# Fitting a minibinder to the acetylase RimI

The starting design was an 84-residue minibinder with several β-strands and a helix near its C-terminus. The model could not place it reliably on its target, the ribosomal protein S18 acetylase RimI from Roseobacteraceae.

Target sequence, possibly a single domain: MSSLQILPASAACPADIDDMLKRSCARLLCADYPPDLLRAVLPVLGRARPELLSAAEYFVAVRAGRVVGAGGWSRETPFGRPGVAGLGHIRHVAVCPDHQRQGIGRALFGRIEATGQAAGVRSFLCLSTRNAVRFYGAMGFAAQGEVELHLGPGVYFPAVQMKREM

Starting binder: MNLSNYKEKFTLYSIEKEEEDEDGVEILYVIFKHKETGEKIKAKVKYKKGELEVEPKDGKADEETVEEFKKIVKKHAELLMSAF

Predicted complex (target, then binder):
Amino acid sequence: MSSLQILPASAACPADIDDMLKRSCARLLCADYPPDLLRAVLPVLGRARPELLSAAEYFVAVRAGRVVGAGGWSRETPFGRPGVAGLGHIRHVAVCPDHQRQGIGRALFGRIEATGQAAGVRSFLCLSTRNAVRFYGAMGFAAQGEVELHLGPGVYFPAVQMKREM
Amino acid sequence: MNLSNYKEKFTLYSIEKEEEDEDGVEILYVIFKHKETGEKIKAKVKYKKGELEVEPKDGKADEETVEEFKKIVKKHAELLMSAF
């Protein structure tokens, strides 16, 4: 297999990132969420937020010139709040459905962990989709409880808040 | 039903809006949703100097339910409140 590179998201075309996110959302969530809900959230979950695309801590995984994953972290909460000192928030982690089980998620998290630790992060919170709870568990996160995310007018998306100590 | 295994009856459903207060009080307006019935209860959440208040709006919530809302907010506090 070609080598996997983890690069800042700014190194990739935004359209390539969005295409990967869209495919990941459409293909990987269908077993765990109702079809009507997935159709409603795809415009949101299938697109990288503009602030992430320019953030120093949002990364892409690239193999053979293709974006095969994305993910990062921020001090601000996913709701735009300042956050708590020493706490990092996992942001929009996804892997191309055609490249599953190739260590891409682990490689992305390795970079997230290293850059977070260098920035003084002592723990991470994530808002995990149901299908990703096992992945985050393997990365050392523990579930804390369910929340519903308000992703648009009348659109509420069930997720699991999880936390990892460093 | 084994109530010892039945944790919260509600989940944190959404954050409607937030307010800033000059006295360092964080104020959030949130909705709690009952897991079984789907009933939604709006509440005002205030946090200052380690004290948490939850005031249900417009609807009745007994003391037990208010205490459950406080537990839910505390569980998610690091997500919700910057000063927590």

All structures and effects on binding described here were computed rather than measured, and reflect how a structure prediction model judged the interface. Each trial made substitutions in the best binder so far, called the reference, and was compared with it.

## Trial 1: L80K

L80K lowered predicted affinity. It put a charged lysine in place of a hydrophobic leucine in the binder's helix. Neither version had a dependable position on the target, so no contact could explain the drop.

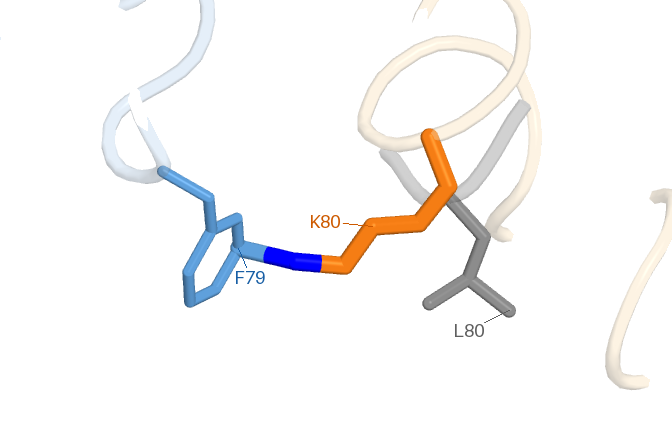
L80K near target F79, with the old side chain in gray, the new one in orange and the target in blue. Only one of the repeated predictions is pictured each time, with dashes for its possible hydrogen bonds; a bond that most other predictions lack is treated as absent in the text.

## Trial 2: L79K

L79K ranked below the starting design. The same exchange, one residue earlier in the helix, left the binder's placement uncertain. It may have removed nonpolar surface useful for docking.

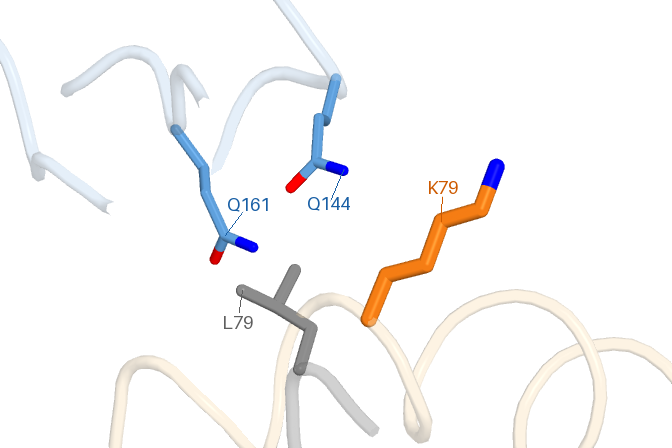
L79K with target Q144 and Q161, the old binder overlaid on the new pose.

## Trial 3: L12R and L80D

With L12R and L80D, the design was less likely to bind, by the model. Leucines in the first strand and the helix both became charged residues. No clear binding mode emerged, and their effects could not be separated.

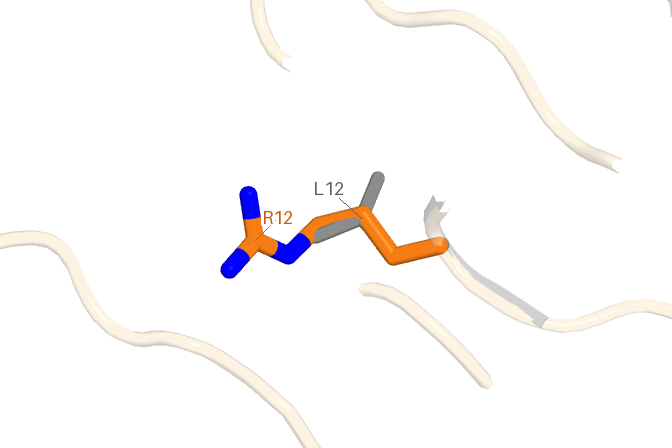
L12R, the old binder overlaid on the new pose, with no target residue near enough to draw.

## Trial 4: H76Y and E78Y

H76Y and E78Y together ranked lower. The helix exchanged a histidine and an acidic residue for bulky tyrosines. Aromatic rings often anchor interfaces, but these did not settle the binder on the target.

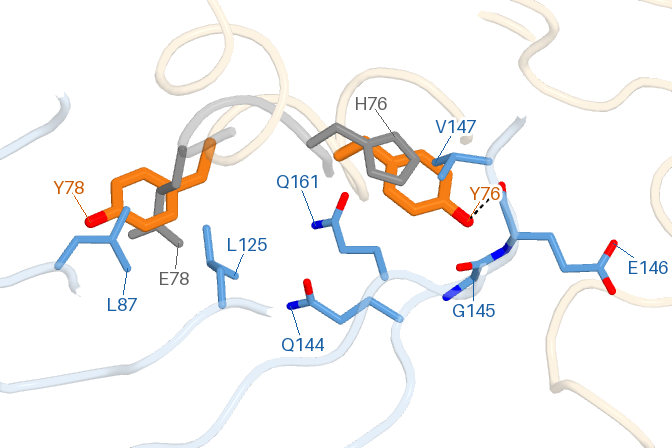
H76Y and E78Y among target residues including L125, G145, E146 and Q161.

## Trial 5: K75S

After K75S, predicted affinity fell. Serine removed a positive charge from the helix and generally favors helices less than lysine does. With the pose unresolved, either explanation remained conjecture.

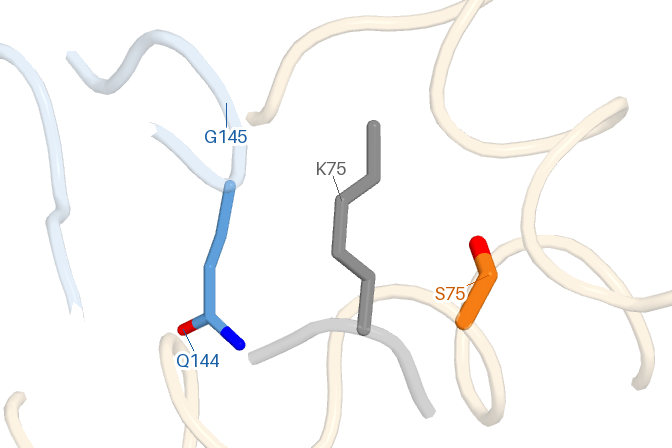
K75S beside target Q144 and G145.

## Trial 6: E78W

E78W made binding less likely in the model. Like the earlier tyrosine, tryptophan replaced this helix glutamate with an aromatic ring, and again there was no trustworthy interface to interpret.

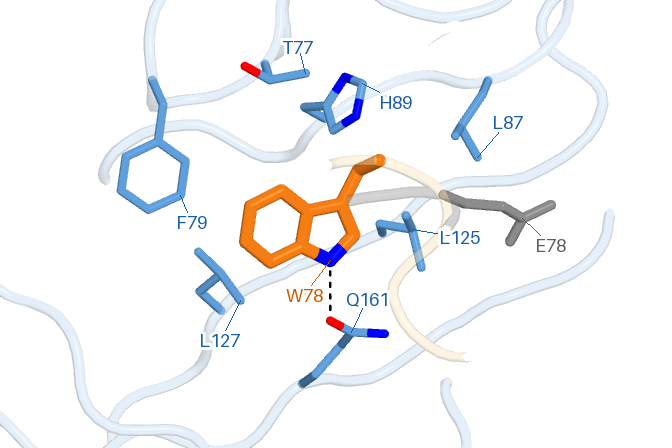
E78W with target residues including F79, H89, L125 and L127.

## Trial 7: K33N and L79V

The pair K33N and L79V ranked lower, leaving the starting design as the reference. The binder's second strand lost a positive charge, while its helix received a shorter, β-branched side chain. Placement stayed uncertain, and neither substitution could be blamed alone.

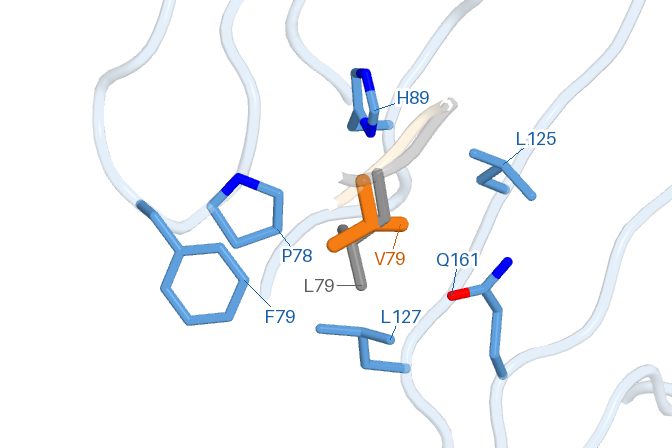
L79V with target residues including F79, L125 and L127.

## Trial 8: T11V

T11V raised predicted affinity, and the variant became the reference. The binder now took a defined position, with V11 in its first strand resting against E146 in a target strand.

Valine resembles threonine in shape and shares its preference for strands, but has a methyl in place of the hydroxyl. That nonpolar surface plausibly suited the carbon portion of the target glutamate better.

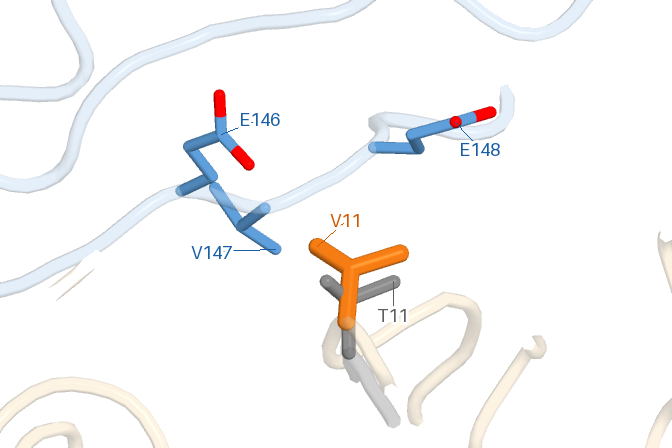
T11V beside target E146, V147 and E148.

## Trial 9: H76L

H76L sent predicted affinity down sharply. In the reference, this helix histidine lay against target G145 and Q161, and hydrogen-bonded to Q161 and the backbone of E146. Leucine's side chain cannot form such bonds, and the binder lost its defined position. The histidine's polar ring therefore appeared to help locate the helix.

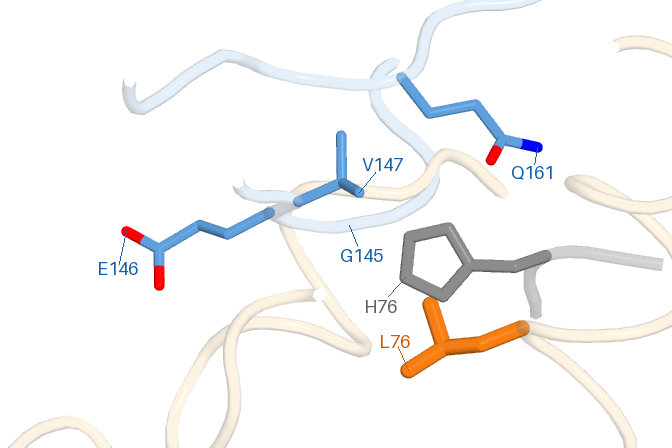
H76L overlaid on the earlier pose, with target G145, E146, V147 and Q161.

## Trial 10: V11L and S82P

Combining V11L with S82P gave a lower-ranking design. Binder V11 had touched target E146, while binder S82 had met target T77 through packing and a backbone hydrogen bond. The variant could not be placed reliably. Proline may have distorted the helix end, or leucine may have fitted the strand less well; the trial did not distinguish these possibilities.

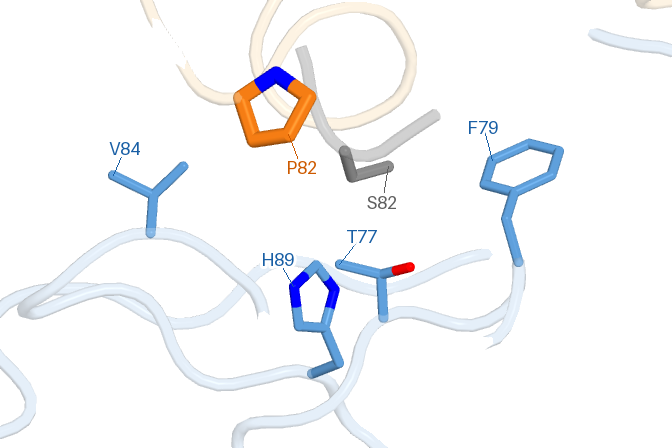
S82P overlaid on the earlier pose, with target T77, F79, V84 and H89.

## Trial 11: Y6F and K35Q

Y6F with K35Q reduced predicted affinity. Both positions lay in binder loops. Y6 had leaned on target E146, whereas phenylalanine, lacking the hydroxyl, kept no consistent contact. Residue 35 only grazed E146 before and after, but glutamine removed a positive charge near that acid. Either loss could have mattered.

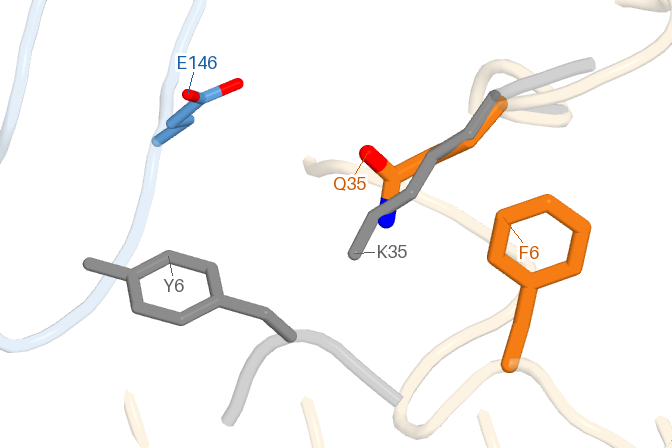
Y6F and K35Q with target E146, the old binder overlaid on the new pose.

## Trial 12: F84Q

F84Q left the design less likely to bind, by the model. The binder's terminal phenylalanine had hydrogen-bonded through its backbone to target R81, and with glutamine the pose became uncertain. Glutamine has the same backbone, so that bond did not explain the result. A hydrophobic side chain may have been preferable here.

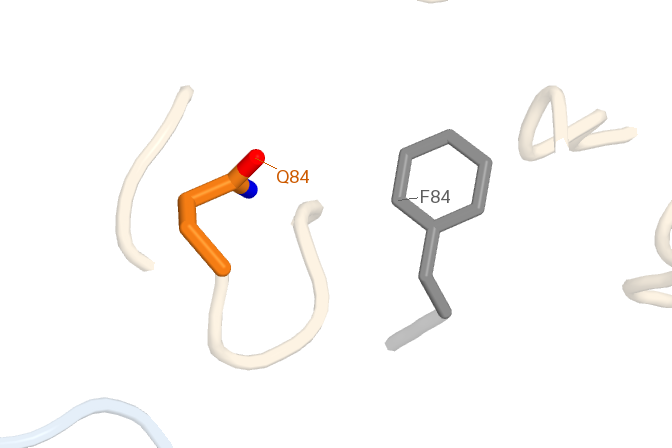
F84Q overlaid on the earlier pose, with no target residue within drawing range.

## Trial 13: V11A

V11A ranked below the reference. It trimmed the side chain that had rested on target E146, and the docking lost its definition. Since valine outranked both alanine and threonine, this position seemed to need sufficient bulk as well as a nonpolar surface.

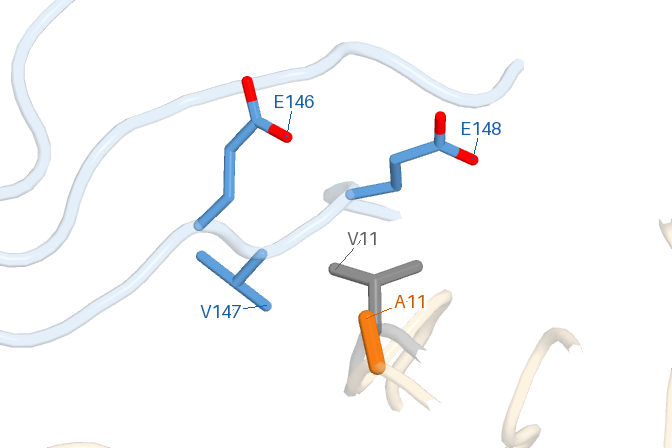
V11A beside target E146, V147 and E148.

## Trial 14: S82A

With S82A, predicted affinity fell steeply. Serine, near the end of the binder's helix, had nestled against T77 in a target loop and made a backbone hydrogen bond to it. Alanine gave no dependable pose. Only the hydroxyl had been removed, which suggested that it supported the packing or local backbone geometry, although the contacts did not fully explain so large an effect.

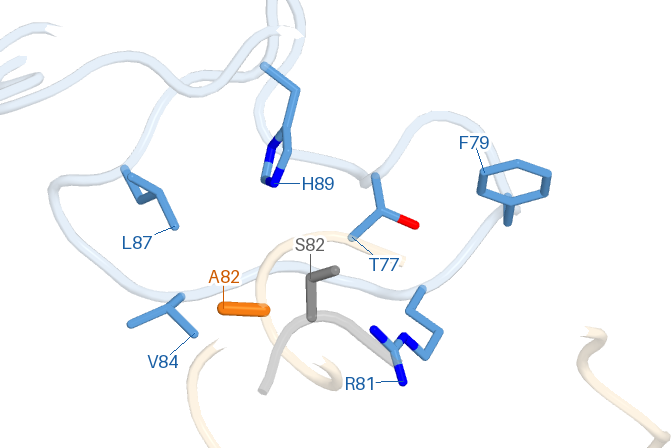
S82A with target residues including T77, F79 and R81.

## Trial 15: K40R and F84L

K40R and F84L together ranked higher, and both were carried forward with T11V. Residue 40, in the binder's third strand, stayed positive and had no lasting target contact in either form. L84 kept the terminus hydrophobic but merely brushed target R81, to which F84 had made a backbone hydrogen bond. These contacts did not account for the gain, and neither substitution could be credited alone.

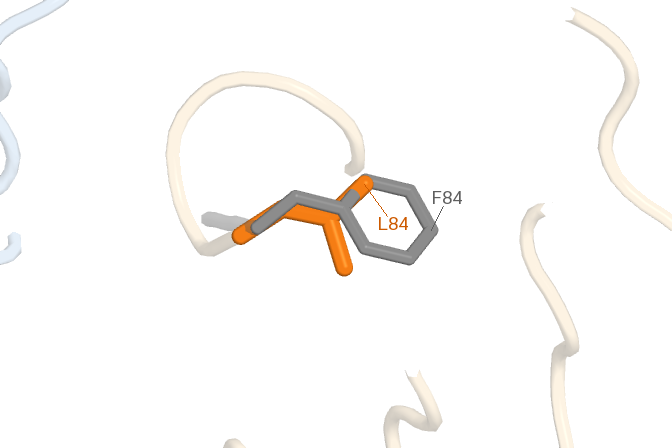
F84L, with no target residue close enough to show.

## Trial 16: Y13H

Y13H raised predicted affinity greatly and entered the reference. Tyrosine, in the binder's first strand, had packed against target E148 and Y156. Histidine kept the contact with Y156 and formed a hydrogen bond to E148. Its smaller ring probably placed a donor where the carboxylate could accept it. The gain came even though binder Y6 lost its packing against target G145 and E146.

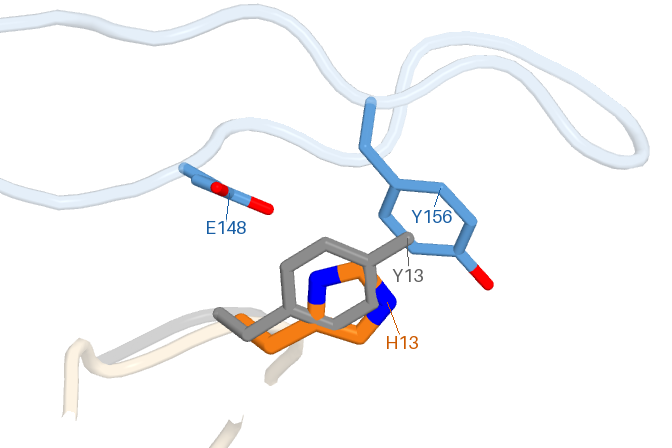
Y13H beside target E148 and Y156.

## The resulting design

The best design came from trial 16. It carried T11V, Y13H, K40R and F84L, ranked far above the start and had a confidently predicted interface.

Final binder: MNLSNYKEKFVLHSIEKEEEDEDGVEILYVIFKHKETGERIKAKVKYKKGELEVEPKDGKADEETVEEFKKIVKKHAELLMSAL

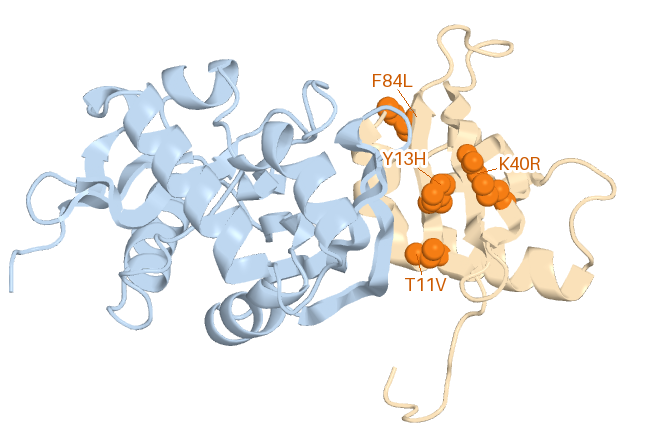
The whole final complex, with the target in pale blue, the binder in pale orange and the substituted side chains as orange spheres.

The binder's first strand ran along target E146, V147 and E148, with V11 packed against that stretch. Binder L12 touched target V147 and shared a backbone-to-backbone hydrogen bond with E148. Binder K33 and K35 formed salt bridges with target E148 and E146, respectively.

In the helix, H76 kept its hydrogen bonds, and E78 lay against target L125 while pairing with the charge of target K163. Binder L79 met target F79, L127 and V147, and binder I15 and A83 also leaned on that phenylalanine. Binder S82 and L84 made backbone hydrogen bonds to target T77 and R81, respectively.

## What this target wants from a binder

The predictions favored a binder strand laid along target residues 146 to 148, with a nonpolar, β-branched valine at binder position 11 and a compact, hydrogen-bonding histidine at 13. In the helix they favored histidine at 76, facing target Q161 and the E146 backbone, and serine at 82, facing target T77. Single substitutions supported each of these choices.

Less direct evidence favored hydrophobic side chains at binder positions 12, 79, 80 and 84, lysines at 33 and 35 opposite the target's glutamates, and glutamate at 78 opposite target K163.

By the model, the changes most worth avoiding were the nonpolar replacements H76L and S82A. The predictions also disfavored shrinking V11, adding charge at 79 or 80, placing a large aromatic at 78, and using serine at 75 or glutamine at 84.